The target, a CesT family type III secretion system chaperone from Mailhella: MLEHEIEAFGRRIGLESLSFSPEGLVRLDIANIGSFYLEKAEDNGRGEILAYLSAPLPEHDTAAVRRLLALCDYRRGLPMPLAAGFFSGRGMLLTRMEEEKVTAASLENALRFLADLMHGA

The starting binder, a nanobody of 118 residues: QVQLVQSGGGLVQAGGSLRLSCAASVRLRRLLIVGWYRQAPGKQRELVADIVGREEINYADSGKGRFTISRDNAKNTVYLQMNRLKPEDTAVYYCHAVYFRSRFEEAWGQGTQVTVSS

Folding the sequences together gives this model.
Amino acid sequence: MLEHEIEAFGRRIGLESLSFSPEGLVRLDIANIGSFYLEKAEDNGRGEILAYLSAPLPEHDTAAVRRLLALCDYRRGLPMPLAAGFFSGRGMLLTRMEEEKVTAASLENALRFLADLMHGA
Amino acid sequence: QVQLVQSGGGLVQAGGSLRLSCAASVRLRRLLIVGWYRQAPGKQRELVADIVGREEINYADSGKGRFTISRDNAKNTVYLQMNRLKPEDTAVYYCHAVYFRSRFEEAWGQGTQVTVSS
């Protein structure tokens, strides 16, 4: 089920055989967007999928770093949960989904959500 | 709270080798980023190597080709193998991890001195 949705997500974005690695990770390097990851996670026996995007962000561009980190400082209703971080010249945005609710469409929506925030900031 | 306990380090002649170890208090698979930083006296802390998403290995240019990051999931330990050491590699080395619970969290090791004599 989850594996089928991952494969279908891959086909939606032009990839033929997308699947989790043995360590439970999907990695996509997407030109002009960054590195997108899907990761299986468990907390108290509940399956979750972490979707996160990393992209270069120069440390000396302090305004851009501040804007990235402020994306989570909100009373604005975001359509998905969001976490933001900055590590070693790399901006990171993360959202999460219940594993049982994951579909190819929700994965594509997560990618678009994170990409728009990373590059529209 | 994730704890990172470092071991290794010390004094070595130029051209020598050292292996640094960093034991985590949680399974390594729980860490989104794990890696090594260093800080020489009077300089800013800089990345040496990290592993992102458990599969993406990155090296700073200064150690590329000489340093190897690796991990042992059974021992919850990350290693930095440093070969062909140079005096400019002298610094305090820090293990670093990023993990996610309700937000991004970081943990740092206690630091270990590496001194490379010419």
């Amino acid at each position: 089920m989850l594996e089928h949705e991952i494969e279908a997500f891959g086909r939606r974005i032009g990839l033929e055989s997308l699947s989790f690695s043995p360590e439970g990770l999907v990695r996509l390097d997407i030109a002009n967007i960054g590195s997108f990851y899907l990761e299986k996670a468990e907390d108290n026996g509940r399956g979750e999928i972490l979707a996160y995007l990393s992209a270069p962000l120069p440390e000396h561009d302090t305004a851009a770093v501040r804007r990235l980190l402020a994306l989570c400082d909100y009373r604005r209703g975001l359509p998905m949960p969001l976490a933001a971080g900055f590590f070693s010249g790399r901006g990171m945005l993360l959202t999460r989904m219940e594993e049982e609710k994951v579909t190819a469409a929700s994965l594509e929506n997560a990618l678009r959500f994170l990409a728009d925030l990373m590059h529209g900031a | 709270q994730v704890q990172l306990v470092q071991s290794g380090g010390g004094l070595v002649q130029a051209g020598g080798s050292l292996r640094l170890s960093c034991a985590a208090s949680v399974r390594l698979r729980r860490l989104l980023i794990v890696g090594w930083y260093r800080q020489a006296p009077g300089k800013q802390r800089e990345l040496v190597a990290d592993i992102v998403g458990r599969e993406e290995i990155n090296y700073a240019d200064s150690g590329k080709g000489r340093f190897t990051i690796s991990r042992d999931n059974a021992k919850n330990t990350v290693y930095l193998q440093m070969n062909r050491l140079k005096p400019e590699d002298t610094a305090v080395y820090y293990c670093h991890a990023v993990y996610f619970r309700s937000r991004f969290e970081e943990a740092w090791g206690q630091g270990t001195q590496v001194t490379v004599s010419s």

The site lay across the target's strands and neighboring loops. It offered a largely nonpolar patch (Leu50, Ala83, Phe87, Met92 and Leu94), the rings of Tyr37 and Tyr52, and charged residues including Glu23, Arg27, Glu39, Arg90 and Arg96.

All structures and binding effects described here were computed, not measured. Residues are numbered sequentially along each chain, without an antibody numbering scheme. Each design was made by substitution in the best binder so far, called the baseline.

The first design had isoleucine in place of Glu106 in CDR3. According to the prediction, it bound worse than the baseline. Both side chains rested against target Phe87, and binder Arg29 gained contact with target Glu23, so the contacts did not explain the loss.

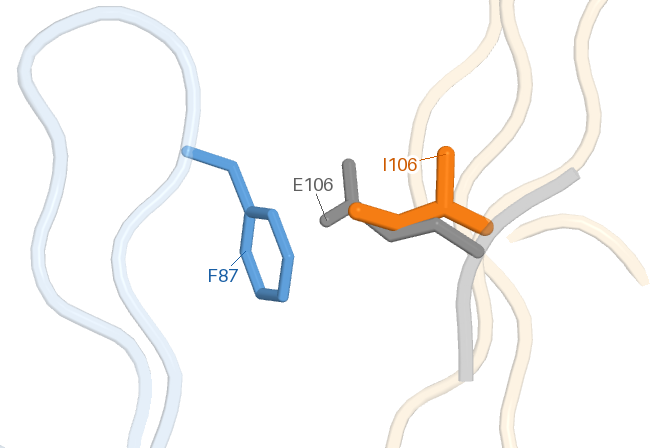
Isoleucine in place of Glu106 beside target Phe87, with the old side chain gray, the new one orange and target residues blue. Only one of the repeated predictions is pictured each time, with dashes for its possible hydrogen bonds; a bond that most other predictions lack is treated as absent in the text.

Isoleucine in place of Phe104 in CDR3 gave weaker predicted binding than the baseline. The ring had covered target Ala83, Ala84, Gly85, Phe87, Met92 and Leu94. Isoleucine no longer reached Gly85, and the backbone of binder Arg101 lost its hydrogen bond to target Arg96. A smaller, branched side chain probably covered this broad patch less well.

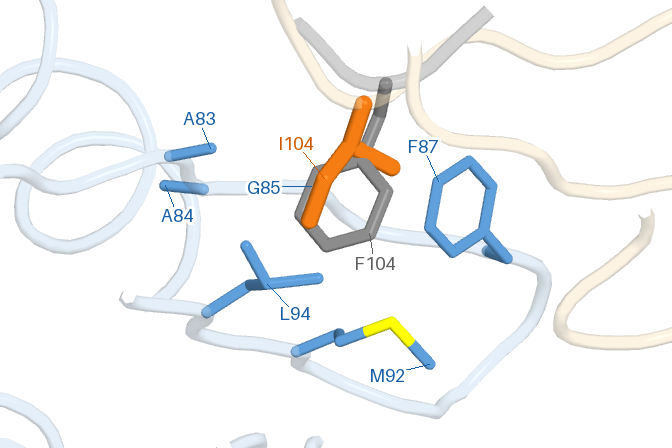
Isoleucine in place of Phe104, with target Ala83, Gly85, Phe87, Met92 and Leu94.

With phenylalanine in place of Arg29 in CDR1, modelled binding held steady. Arginine had only grazed target Glu39, whereas the ring lay against target Glu23. Meanwhile, CDR2 lost contacts with target Tyr37 and the Glu23 backbone, perhaps cancelling any benefit. Arg29 stayed.

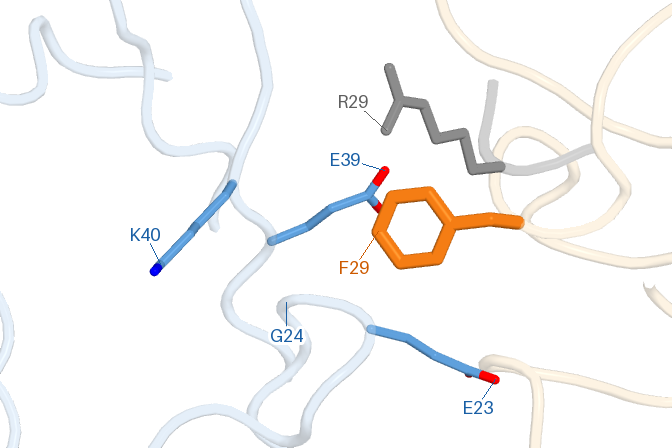
Phenylalanine in place of Arg29, near target Glu23 and Glu39.

For this binder, arginine in place of Glu55 in CDR2 was predicted to hinder binding. Glutamate had hydrogen-bonded to target Ser21 and leaned on Leu25, while arginine merely brushed target Ser21 and Arg27. Binder Arg71 and Arg101 also lost polar contacts. Placing a positive charge near target Arg27 may have been unfavorable.

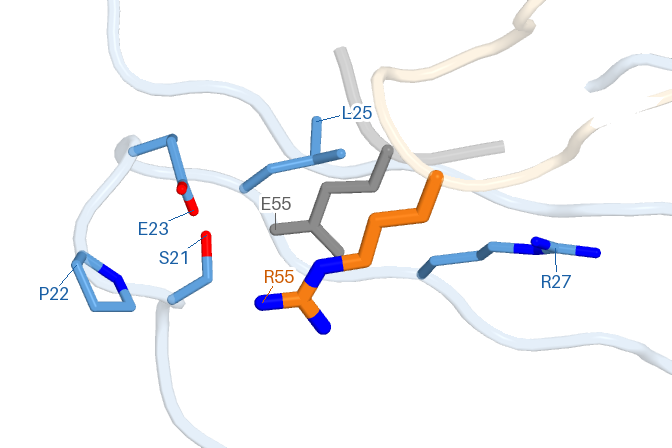
Arginine in place of Glu55, near target Ser21, Leu25 and Arg27.

Computed binding, given lysine in place of Arg54 in CDR2, stayed level. Lysine gave up hydrogen bonds to the target backbone at Glu23 and Gly24, but met Leu25 and kept the salt bridge to Glu39. This suggested that a long, positive side chain mattered more than those hydrogen bonds. The baseline kept arginine.

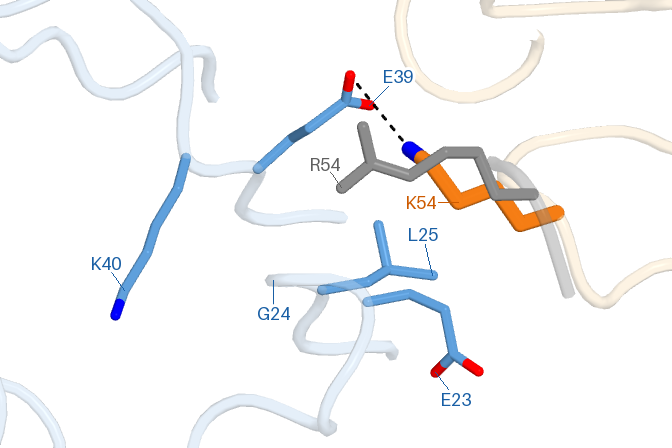
Lysine in place of Arg54, with target Glu23, Gly24, Leu25 and Glu39.

The predicted outcome of tyrosine in place of Asn58 in CDR2 was no change. Either residue made only marginal contact with target Arg90, so the larger side chain added little to the interface and was not retained.

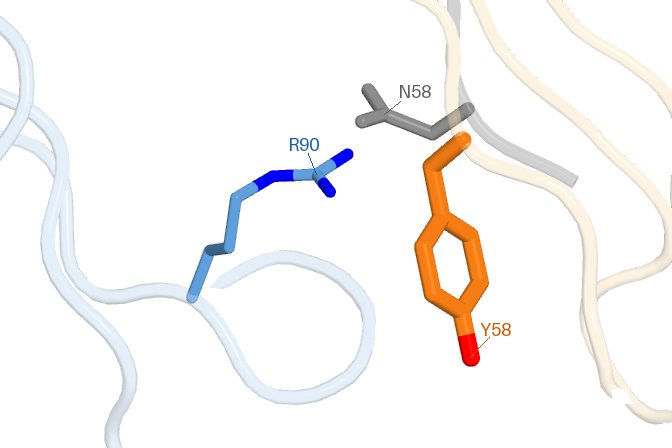
Tyrosine in place of Asn58, near target Arg90.

According to the prediction, the design with serine in place of Arg54 bound worse than the baseline. Short and uncharged, serine lost the salt bridge to target Glu39 along with the backbone hydrogen bonds, and binder Arg71 parted from target Glu23. Set beside the tolerated lysine, this pointed to a need for reach and positive charge.

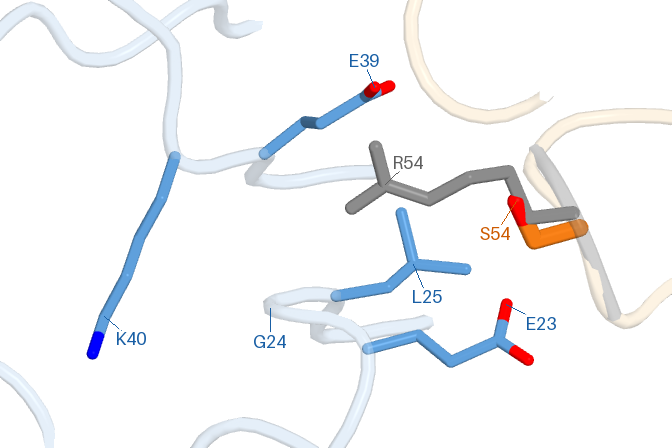
Serine in place of Arg54, with target Glu23, Leu25 and Glu39.

Tyrosine in place of Phe100 in CDR3 gave stronger predicted binding than the baseline and was carried forward. The ring sat against the same target residues, Leu50, Ala83, Leu94 and Arg96, although binder Arg101 lost its backbone hydrogen bond. Later models showed Tyr100 hydrogen-bonding to target Arg96, so the hydroxyl may have suited this polar edge of the nonpolar patch.

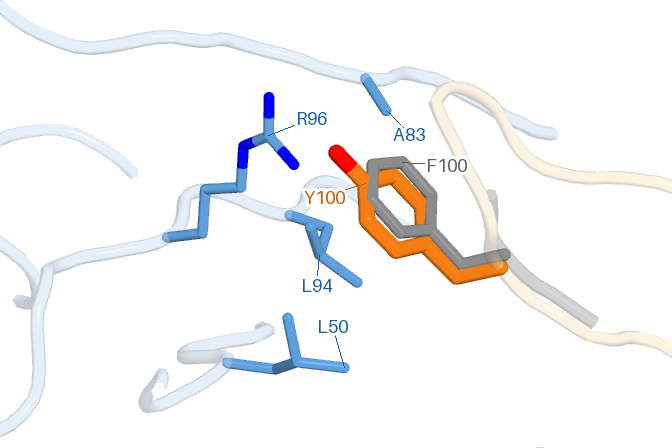
Tyrosine in place of Phe100, among target Leu50, Ala83, Leu94 and Arg96.

With glycine in place of Arg103 in CDR3, computed binding was essentially unchanged. Both residues only skimmed target Ala83, which probably explained why a whole side chain could be spared. The baseline remained as it was.

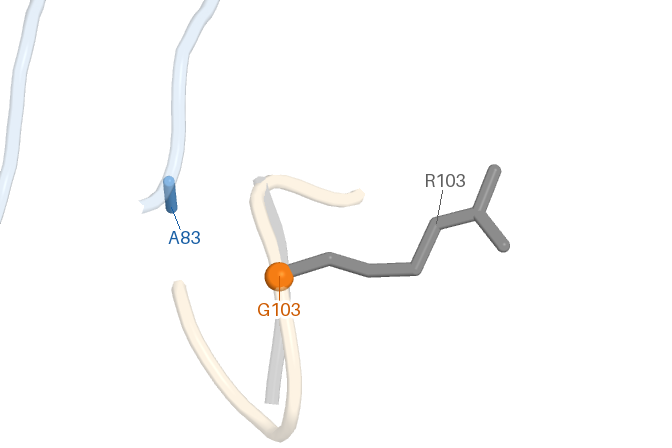
Glycine in place of Arg103, near target Ala83.

Leucine in place of Glu106 hindered binding in the model. Like isoleucine earlier, it preserved the contact with target Phe87, leaving no visible cause for the loss. An aromatic neighbor was evidently no guarantee that a hydrophobic residue would do better.

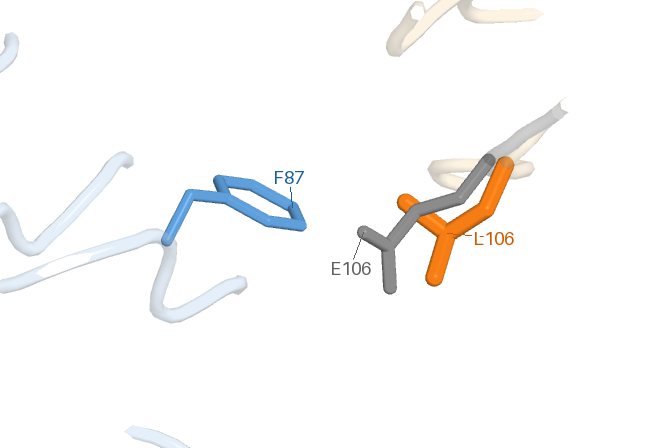
Leucine in place of Glu106, beside target Phe87.

The next design combined threonine in place of Val52 with glutamate in place of both Gly53 and Arg101. Predicted binding dropped sharply, and the binder could not be placed reliably. In CDR2, Val52 had touched target Tyr37, and Gly53 had sat close to target Leu25, Tyr37 and Tyr52. Arg101 in CDR3 had no consistent partner by then. Glutamate at position 53 might have been crowded, or repelled by target Glu39, but no single substitution could be blamed.

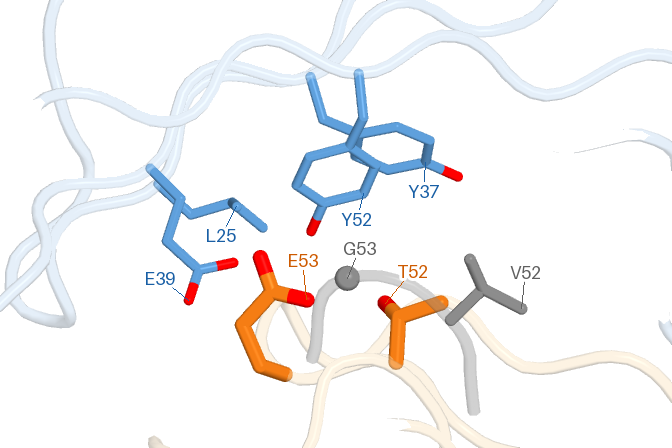
Glutamate in place of Gly53 and threonine in place of Val52, laid onto the earlier pose beside target Leu25, Tyr37, Glu39 and Tyr52.

The computed outcome of arginine in place of Phe104 was a large loss. No dependable complex emerged, plausibly because a charge would have had to lie on the nonpolar surface around target Phe87, Met92 and Leu94. Isoleucine, which at least remained hydrophobic, had cost less.

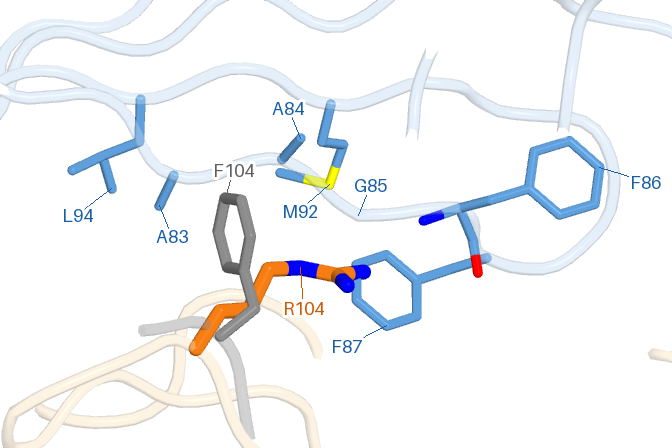
Arginine in place of Phe104, overlaid on the earlier pose with target Ala83, Phe87, Met92 and Leu94.

According to the prediction, the design with isoleucine in place of Leu32 in CDR1 bound better, and it became the baseline. Both isomers contacted target Tyr52. Elsewhere, binder Glu55 regained a hydrogen bond to target Ser21, while binder Tyr37 lost its packing against target Ser88. The different branching may have adjusted the fit, though the contacts gave no clear reason.

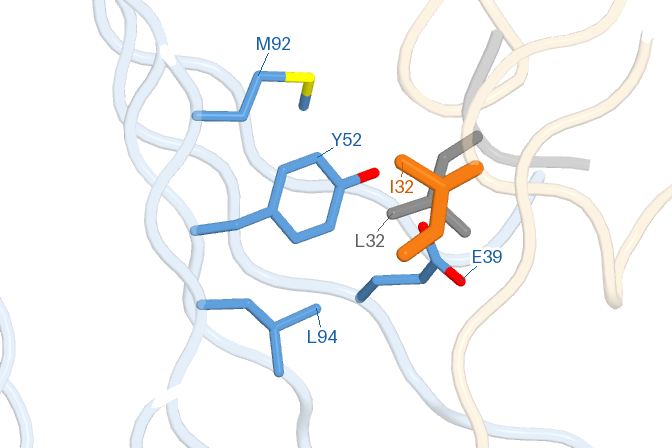
Isoleucine in place of Leu32, with target Glu39, Tyr52, Met92 and Leu94.

Isoleucine in place of Leu28, histidine in place of Arg30 and phenylalanine in place of Tyr100 together gave far weaker predicted binding than the baseline. In CDR1, position 28 had no stable contact either way, and histidine lost the light touch of Arg30 on target Glu42 and Asp43. Phenylalanine kept the ring's packing but not its hydrogen bond to target Arg96, and binder Glu55 let go of target Ser21. Undoing the earlier tyrosine gain probably contributed, but its share was not isolated.

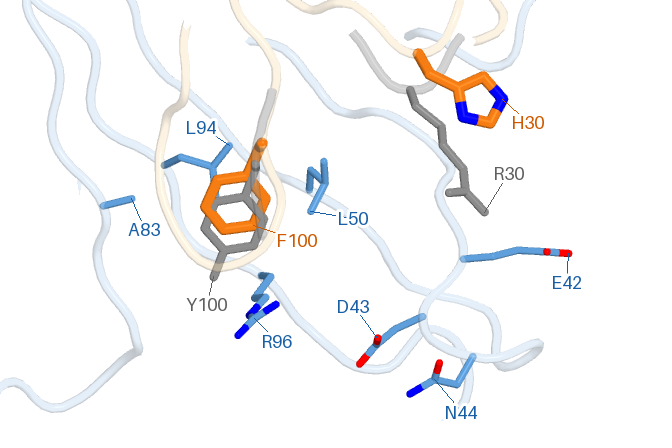
Phenylalanine in place of Tyr100 and histidine in place of Arg30, with target Glu42, Asp43, Leu50, Leu94 and Arg96.

With alanine in place of Gly53, modelled binding held steady. The added methyl group turned glancing contacts with target Leu25, Tyr37 and Tyr52 into close ones. However, binder Arg71 and Asn73 lost their polar links to target Glu23, possibly an even trade. The baseline was unchanged.

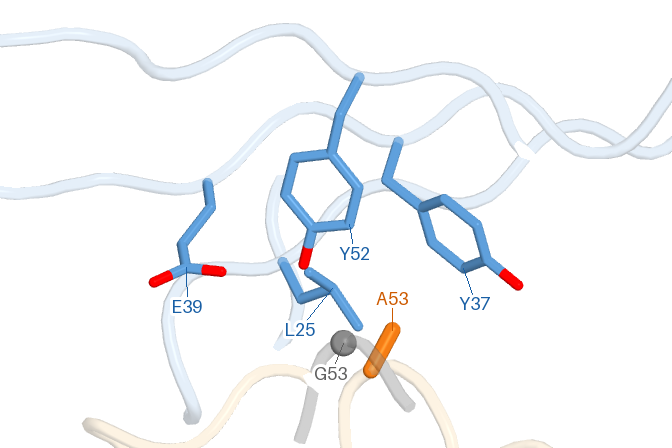
Alanine in place of Gly53, beside target Leu25, Tyr37 and Tyr52.

For this binder, arginine in place of Ile33, alanine in place of Arg54 and glycine in place of Tyr100 were together predicted to hinder binding severely. The model found no convincing arrangement. Ile33 in CDR1 had lain against target Phe87 and Met92, Arg54 had paired with target Glu39, and Tyr100 had filled the area by target Leu94 and Arg96. Adding charge at a nonpolar contact, removing a salt bridge and deleting a ring could each have contributed.

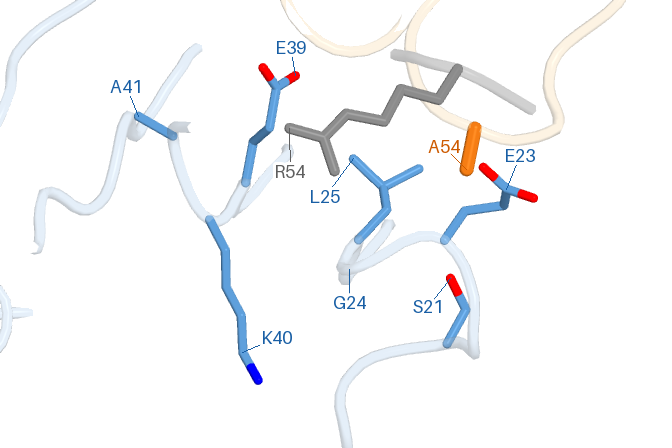
Alanine in place of Arg54, laid onto the earlier pose near target Glu23, Glu39 and Lys40.

Given phenylalanine in place of Val52, alanine in place of Gly53 and serine in place of Arg101, predicted binding rose, and all three entered the baseline. Valine had by then only skirted target Tyr37 and Arg90, whereas the ring pressed against both and reached target Ser54 and Met92. Ala53 met target Tyr37, and position 101 still lacked a steady partner. Nearby packing shifted, with binder Glu56 gaining target Tyr37 and binder Ile33 losing target Met92. Since alanine alone had been neutral, the ring was a plausible contributor, but the gain belonged to the combination.

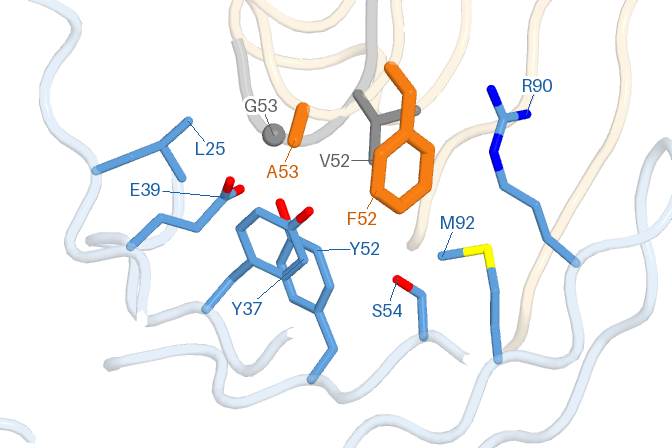
Phenylalanine in place of Val52 and alanine in place of Gly53, with target Tyr37, Ser54, Arg90 and Met92.

The predicted outcome of glycine in place of Phe52 was a large loss, with no reliable binding mode. Glycine left no side chain to span target Tyr37, Ser54, Arg90 and Met92, and may also have loosened CDR2. Phe52 stayed.

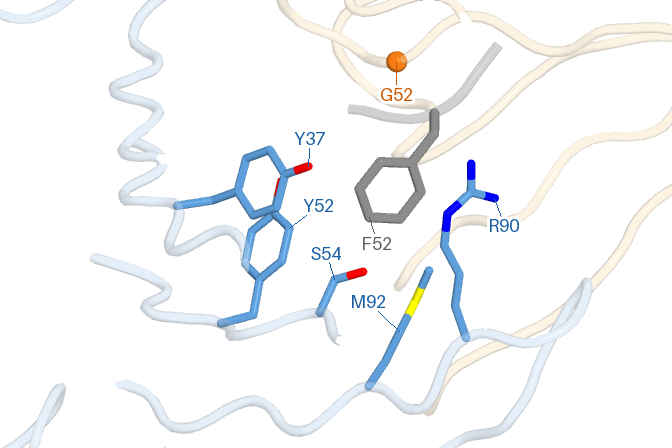
Glycine in place of Phe52, with target Tyr37, Tyr52, Ser54, Arg90 and Met92.

The best design overall carried Ile32, Phe52, Ala53, Tyr100 and Ser101. It had a confidently modelled interface and was predicted to bind far better than the starting nanobody.

Its sequence: QVQLVQSGGGLVQAGGSLRLSCAASVRLRRLIIVGWYRQAPGKQRELVADIFAREEINYADSGKGRFTISRDNAKNTVYLQMNRLKPEDTAVYYCHAVYYSSRFEEAWGQGTQVTVSS

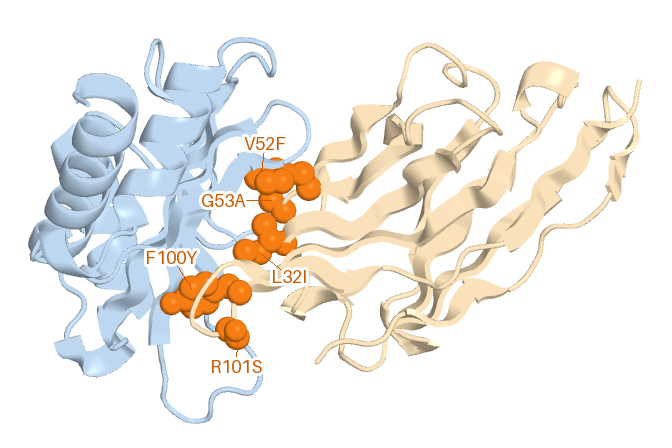
The final complex, with the target pale blue, the binder pale orange and side chains that differ from the start as orange spheres.

Against this target, the predictions favored aromatic binder side chains laid over the strands: Phe104 on the nonpolar patch around target Phe87, Tyr100 where that patch met target Arg96, and Phe52 between target Tyr37 and Met92. They preferred isoleucine to leucine at binder position 32 and accepted glycine or alanine at 53. Among the binder's charged residues, they favored a long, positive side chain at 54, facing target Glu39, and the original glutamates at 55 and 106. The substitutions tried at 29, 58 and 103 made little difference.

The changes to avoid, by the same predictions, were a smaller or charged residue at binder position 104, glycine at 52, a short neutral residue at 54, charge reversal at 55 and aliphatic residues at 106. Extra contact alone was not enough to improve computed binding, as the designs that traded away polar links elsewhere suggested.